The target is ribosome-binding factor A from Bacteroidota, possibly just one domain of it: MDSTRQKKIGRLIQKDMSEMFQREVKEVTAGALVSVTVVRVTPDLGLARVYLSIFPTDRKQEVYEKIKEHASQIRFALGKRAGKQLRVIPELEFFIDDSLDYIDNIDRLLQE

The starting design is a 78-residue minibinder: MTLAEQHPQLKRDYPKVQRFIRYLHRIQLREALRMAREEGEPETVQITKDIFKISMRNVREFFRGEFREIRRRMRAQQ

Backbone model:
């Protein structure tokens, strides 16, 4: 169960990263829509687990690998945005959130 | 390569796809707001609302770019 501080820091990171993916790290997202659905921070506040939904779904794995490959660049950009609100910028770990895979039947939706 | 180039059939239904993605984001926001209100901190509710505004703007901007590119290519083919 996350503490109030963990939840607040997670929301702040989620907010900043939502801005960053559309503005500051476009080359990493390679023209895909990357949404940050939740951020969970460990109790020591040293690690942030960032959950991503990526559209289109057939580029999901490609974009996810690029994001992981550039994790240090992304963390540096986060530190520049959040440095006054976070004294220590956590390490980042990225996961795919499969919520957009709910529309993995997009061809069926288009046929209807 | 744009989404329309990879999936030509989506050109006709991009508005439907956009509406569906916005619907999913709205569901996620409702749950996030419920959780934020249970915490009782006013700042947490506002941060959660801000996340939603940013996320919806990002969706709108993404699809606006896709629609502009589709229209540009259709004109160039005439």
């Amino acid at each position: 169960m996350d503490s109030t501080r963990q939840k607040k820091i997670g929301r702040l990171i989620q907010k900043d990263m939502s801005e960053m993916f559309q503005r500051e790290v476009k080359e990493v997202t390679a023209g895909a829509l990357v949404s940050v659905t939740v951020v969970r921070v460990t109790p020591d506040l040293g690690l942030a687990r960032v959950y991503l939904s990526i559209f289109p779904t057939d580029r999901k794995q490609e974009v996810y690998e690029k994001i992981k490959e550039h994790a240090s660049q992304i963390r540096f950009a986060l530190g520049k945005r959040a440095g006054k609100q976070l004294r220590v910028i956590p390490e980042l770990e990225f996961f795919i959130d499969d919520s957009l895979d709910y529309i993995d039947n997009i061809d069926r939706l288009l046929q209807e | 390569m744009t989404l329309a180039e990879q999936h030509p059939q989506l050109k006709r239904d991009y508005p439907k796809v956009q509406r569906f993605i916005r619907y999913l984001h709205r569901i996620q926001l409702r749950e996030a707001l419920r959780m934020a209100r249970e915490e009782g901190e006013p700042e947490t509710v506002q941060i959660t609302k801000d996340i939603f505004k940013i996320s919806m703007r990002n969706v709108r901007e993404f699809f606006r770019g896709e629609f502009r590119e589709i229209r540009r290519r259709m004109r160039a083919q005439q």

The binder meets the target with two helices. In the starting model, helix 2 runs along a target helix carrying K7, K8, R11 and K15, continues past S18, E19 and Q22, and reaches a hydrophobic patch made of A32, L33 and F55. Helix 1 also touches target F55, along with Y102, I106, L109 and L110 near the target's C-terminus. All the structures and binding outcomes here come from prediction, and none has been measured. Each step modifies the best design so far, which I'll call the template.

Step 1 is E39Y/I54H, which in this model appears to leave the binder far worse at binding the target. In the template, E39 at the end of helix 1 forms salt bridges with target K7 and R11, while I54 in helix 2 rests against target S18 and E19. The variant cannot be placed reliably, so there are no new contacts to inspect. Losing the negative charge could hurt, as could putting a polar ring at a packing position.

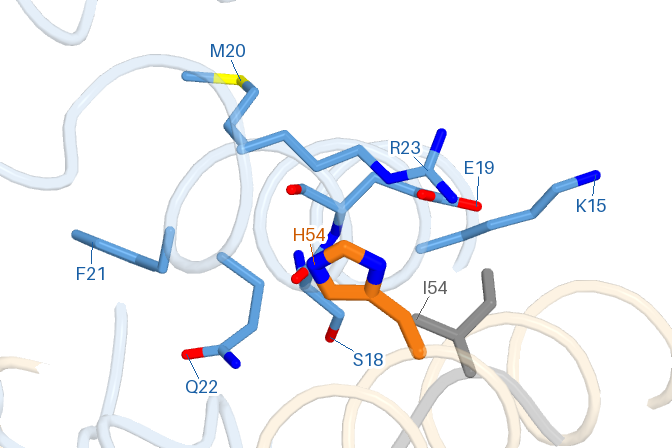
I54H near target S18, E19 and Q22, with the variant laid onto the template's pose; the old side chain is gray, the new one orange and the target's residues blue. Throughout, dashed lines are the polar contacts of just the one model drawn; the text goes by what most predictions agree on, which may be fewer bonds.

Step 2, F20L/E39R, is a large predicted regression from the template. Binder F20 in helix 1 normally lies against target Y102 and L109, and leucine offers less surface there. Arginine at 39 puts a positive charge where target K7 and R11 had an acidic partner. Repulsion is a plausible cause, but the model finds no dependable pose and the two changes cannot be separated.

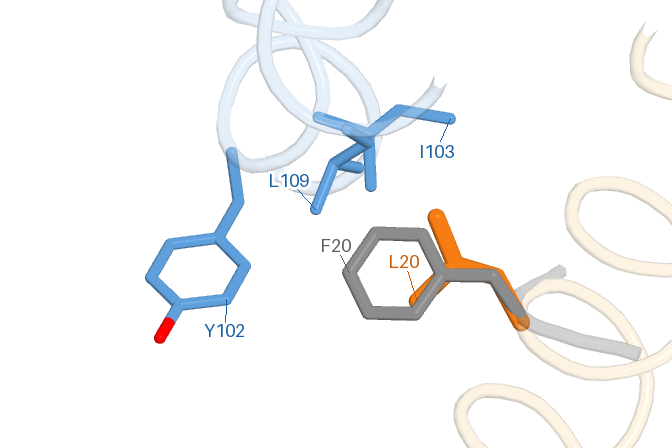
F20L beside target Y102, I103 and L109, with the variant laid onto the template's pose.

What D13N/F62Y does in step 3, basically, is reduce predicted binding. Binder D13 in helix 1 touches target L110, whereas N13 has no lasting partner. In helix 2, Y62 keeps the phenylalanine's contacts with target A32, L33 and F55, though its hydroxyl may suit that greasy patch poorly. The binder also shifts: its L3 and L10 lose their packing, and its F20 picks up target L33 and L100.

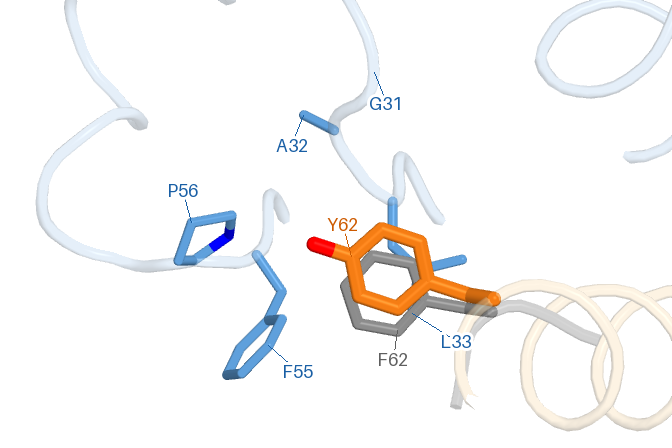
F62Y among target G31, A32, L33, F55 and P56.

In step 4, H7K/N58T appears to make the modelled binder worse at binding. H7 in helix 1 hydrogen-bonds to target D58, and the lysine replacing it finds nothing to hold. Binder N58 in helix 2 hydrogen-bonds to the backbone of target S18 and leans on Q22, while the shorter threonine only grazes target Q22 and L33. The pose moves, and binder L3 and L10 again come away. A new hydrogen bond from binder R57 to target Q22 apparently doesn't compensate.

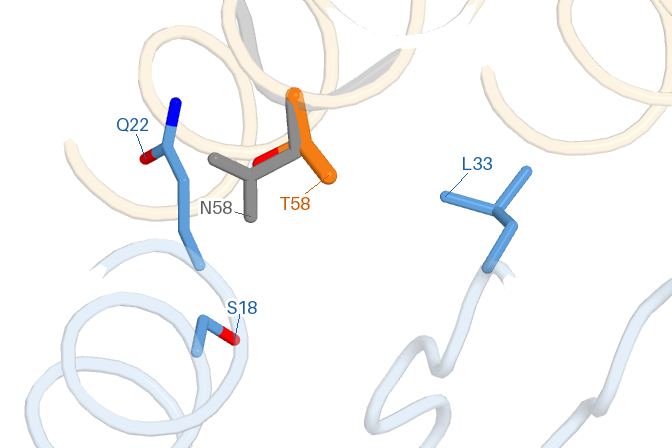
N58T with target S18, Q22 and L33.

Step 5, E39P/I51Q, comes out far below the template in the prediction, with no trustworthy pose. Proline removes the charge that pairs with target K7 and R11, and may distort the end of helix 1. Binder I51 in helix 2 lies across target R11, Q14 and K15. Those side chains have polar tips but hydrocarbon stems, which glutamine probably covers less well. Either change could be responsible.

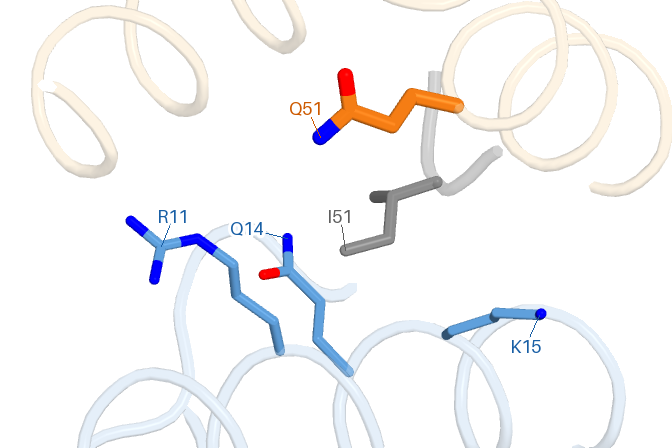
I51Q against target R11, Q14 and K15, with the variant laid onto the template's pose.

What A36L does in step 6 is weaken computed binding. Binder A36 in helix 1 just brushes target R11, and leucine makes no consistent contact despite its size. Instead the pose shifts, breaking the salt bridge from binder E39 to target R11 and pulling binder L10 and F20 off target L110 and L109. My guess is that the original arrangement has no room for the extra bulk.

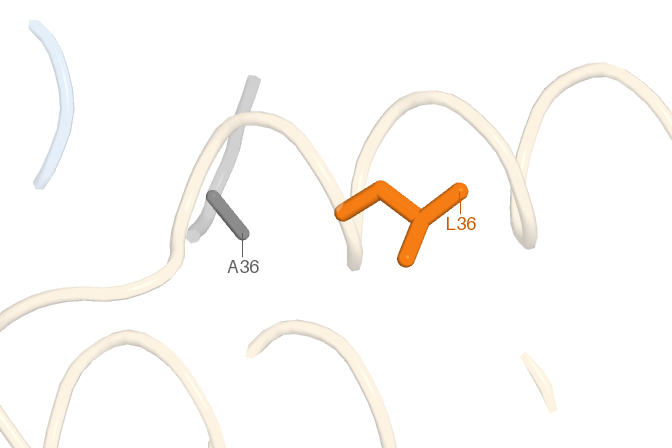
A36L with the old binder laid onto the new pose and no target residue close enough to draw.

Step 7 is A32Q/N58L, which in this model leaves binding about the same. Binder A32 in helix 1 hardly reaches target R11, but glutamine hydrogen-bonds to target Q14 and the backbone of T37. Leucine at 58 gives up the hydrogen bond to target S18 and sits against Q22 and L33. Elsewhere, binder Q28 gains target T37 and binder V17 loses target F55. Gains and losses may cancel, and the starting design remains the template.

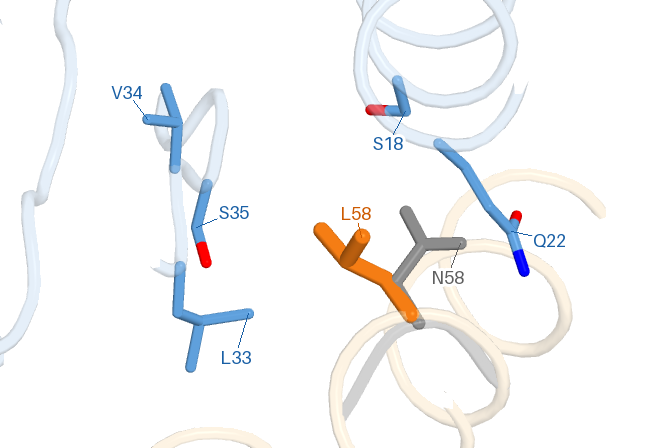
N58L near target S18, Q22, L33, V34 and S35.

Step 8, P15K/E41D, is a predicted improvement on the template. In the loop between the binder's helices, E41 only skims target T4, whereas the shorter D41 forms a salt bridge with target K8. Binder I47 also reaches K8, and binder E61 pairs with target R23, although binder F20 leaves target L109. Binder position 15 has no stable contact either way, but removing a proline could steady helix 1, so the new salt bridge can't take all the credit. Both changes go into the template.

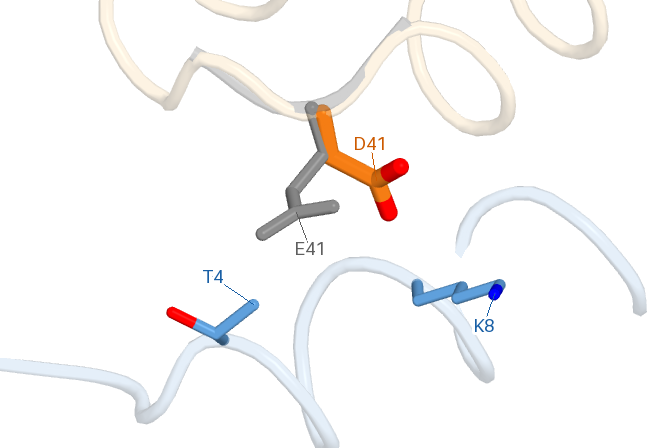
E41D beside target T4 and K8.

What K49D/S55T does in step 9, basically, is boost predicted binding. The local contacts don't explain why: in helix 2, position 49 stays off the target, and threonine at 55 touches target S18 as lightly as serine does. The differences turn up in helix 1, where K16 pairs with target E112, Q28 meets target T37, and F20 trades target I103 for L109. Both changes are carried forward.

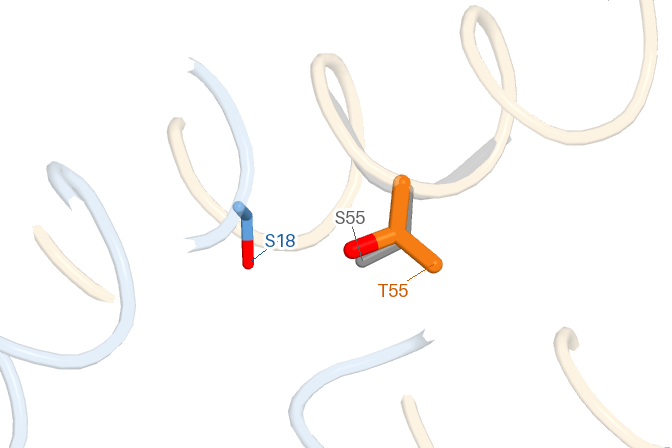
S55T next to target S18.

In step 10, I47F/I54H appears to leave the binder much worse at binding in the model, which cannot settle on a pose. Both isoleucines lie on the contact face of helix 2, I47 against target R11, L12 and K15, and I54 against target K15, S18 and E19. Rigid rings may fit badly between these closely packed helices. I54H also features in the large drop at step 1, but neither step tests it alone.

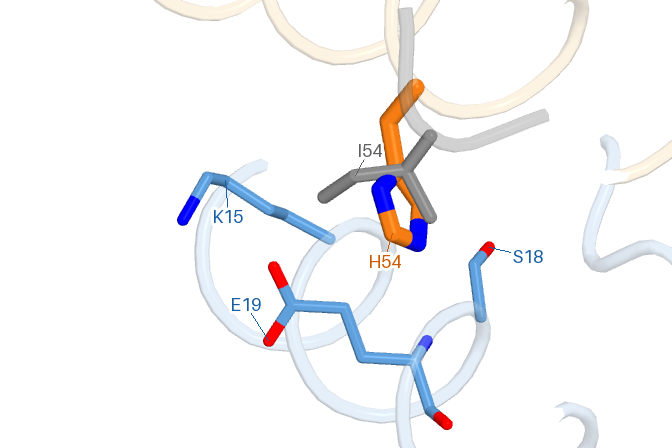
I54H with target K15, S18 and E19.

Step 11, A4E, shows essentially no predicted difference from the template and is not kept. Neither alanine nor glutamate engages the target from this spot early in helix 1. The salt bridges from binder K16 to target E112 and from binder D41 to target K8 both disappear, which suggests that neither is indispensable.

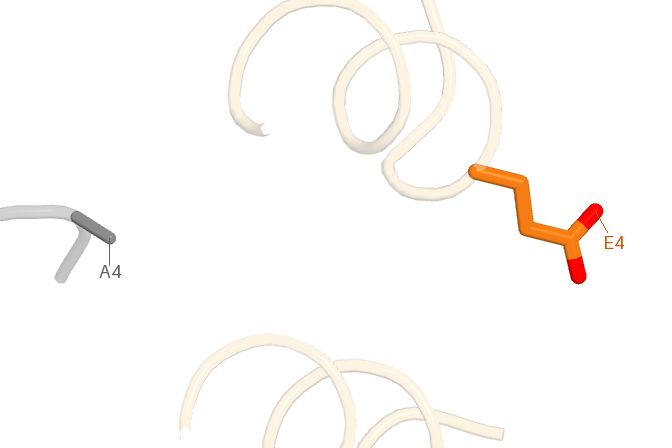
A4E with the old binder laid onto the new pose and no target residue within drawing range.

What I51M/V59I does in step 12 is reduce modelled binding. Both changes are in helix 2. Methionine at 51 covers the same target residues as isoleucine, R11, Q14 and K15, but is more flexible and may cost more to hold in place. Binder V59 sits against target L33, which the larger isoleucine scarcely touches. Helix 1 contacts also reshuffle, with H25 gaining packing against target S35 and Q28 losing target T37, so the cause is hard to pin down.

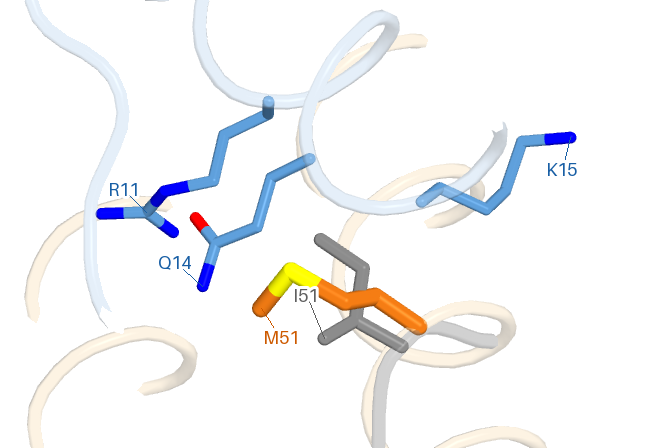
I51M against target R11, Q14 and K15.

Step 13 is P8A, which in this model appears to leave the binder better at binding the target. Neither residue makes a lasting target contact, yet the pose shifts. Binder D13 now meets target F55, and binder K16 and V17 settle against target L100. In exchange, binder F20 leaves target Y102 and N105, and the salt bridge to target E112 goes. Alanine restores the backbone NH that proline lacks, so a more regular helix 1 may be seating itself differently. P8A joins the template.

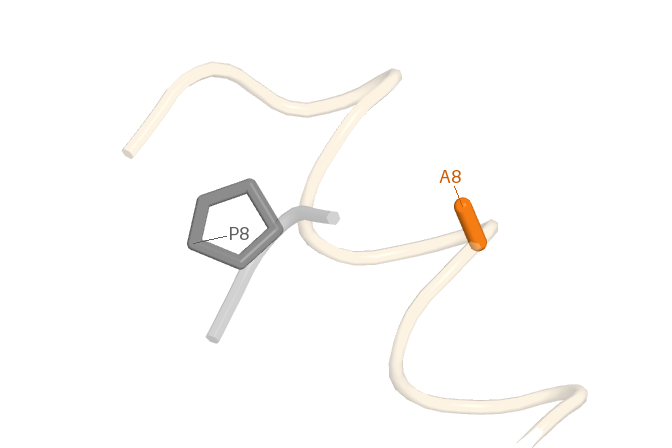
P8A with the old binder laid onto the new pose and no target residue near enough to show.

Step 14, K16V, is predicted to be roughly level with the template. The lysine in helix 1 lies along target L100 and I103, while valine touches target D104 and D107 instead. One modest set of contacts seems to substitute for another, and the template keeps K16.

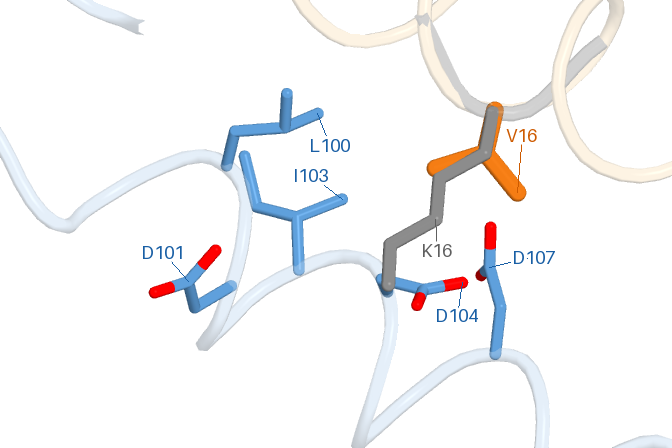
K16V near target L100, I103, D104 and D107.

What I47G/E61W does in step 15 is lower expected binding. Binder I47 nestles among target K8, R11, L12 and K15, and glycine loses all of that while also being a poor helix former. Farther along helix 2, W61 reaches target Q22, where E61 has no regular partner in this template. Binder Q28 also loses its hold on target R11 and Q14, though binder E31 gains a salt bridge to target K7. I suspect the missing isoleucine, but the pair doesn't isolate it.

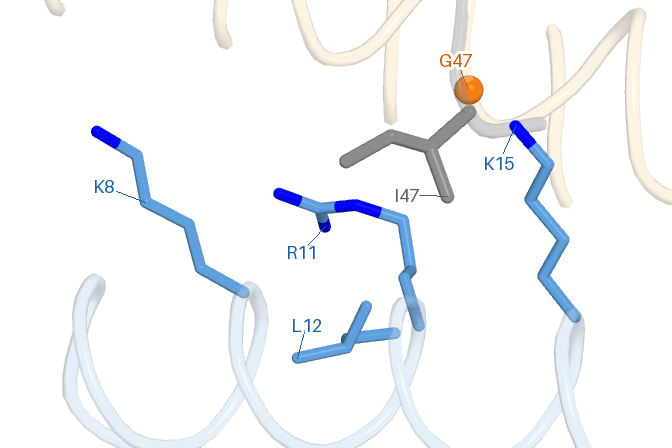
I47G among target K8, R11, L12 and K15.

In step 16, Y23W/Q28H appears to leave the modelled binder no better or worse at binding. In helix 1, Y23 only brushes target I103, while tryptophan rests on target S99 and I106. Histidine at 28 preserves the glutamine's contacts with target R11 and the T37 backbone, adding V38 but losing the hydrogen bond to Q14. Binder E31 switches from target R11 to K7. The added packing brings no clear net gain, so neither change is kept.

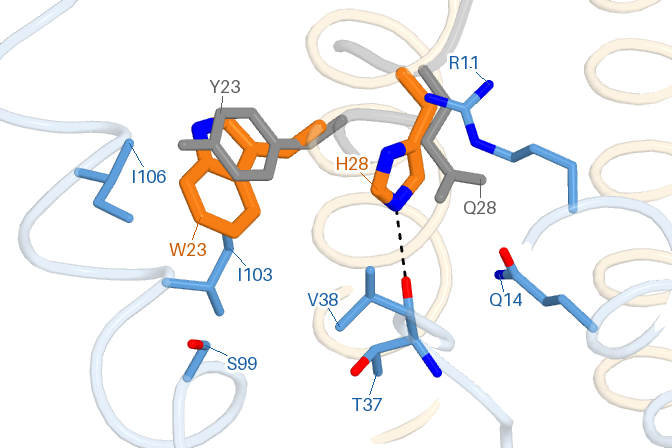
Y23W/Q28H with target R11, Q14, T37, V38, S99, I103 and I106.

Step 17, Y23R, gives no real change from the template in predicted binding and is not adopted. Arginine, like tyrosine, makes only glancing contact with target I103. Together with the tryptophan result, that points to a tolerant position at the edge of the interface.

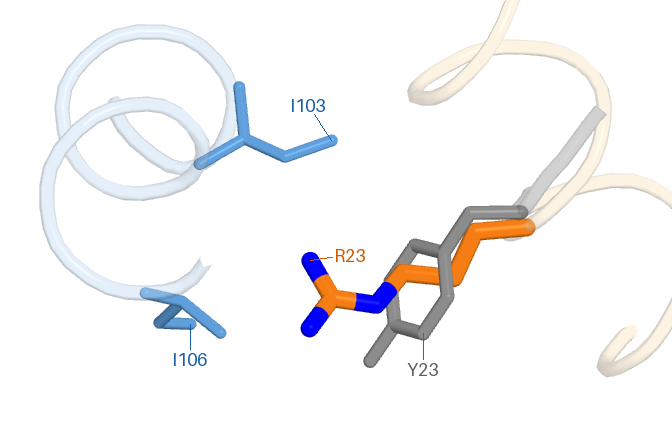
Y23R beside target I103 and I106.

The best design overall carries P8A/P15K/E41D/K49D/S55T. It is predicted to bind far better than the start, and its interface is modelled with confidence. Its sequence is: MTLAEQHAQLKRDYKKVQRFIRYLHRIQLREALRMAREEGDPETVQITDDIFKITMRNVREFFRGEFREIRRRMRAQQ

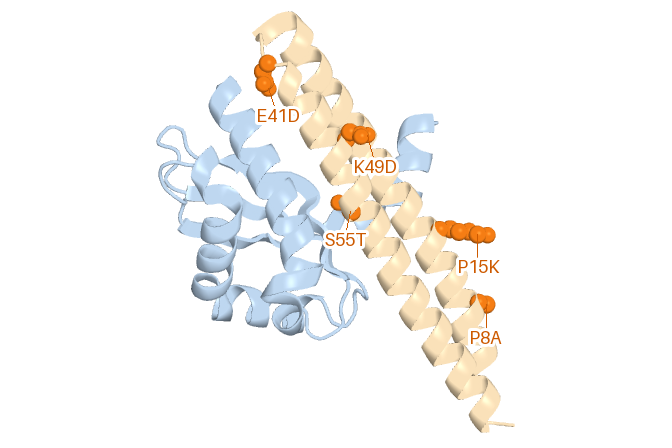
The whole final complex, with the target pale blue, the binder pale orange and the side chains that differ from the start as orange spheres.

What the predictions favor against this target is an aliphatic stripe bordered by acidic residues. On binder helix 2, I47, I51 and I54 cover the target helix from K8 to E19. Around them, binder E31 pairs with target R11, E39 with target K7, D41 and E43 with target K8, and D50 with target K15. Where the target turns acidic at E19, the binder supplies R57. Beyond that, binder N58 hydrogen-bonds to the target backbone, and the rings of binder F62 and F63 cover the patch around target F55. On helix 1, F20 provides an aromatic face for target T37, S53, S99 and L100, and Q28 provides hydrogen bonds to target R11, Q14 and T37. Several of these roles rest on the modelled contacts alone.

The predictions also favor alanine over proline at binder position 8, away from the interface, and a small residue at 36, while positions 4, 16 and 23 tolerate the changes tried. They disfavor variants that remove the acid at 39, replace the isoleucines at 47, 51 or 54, or swap out F20 or F62. Those changes all come in pairs, so the individual blame is uncertain, but the safer choice in these models is to keep the branched hydrophobic residues, the phenylalanines and the matching charges in place.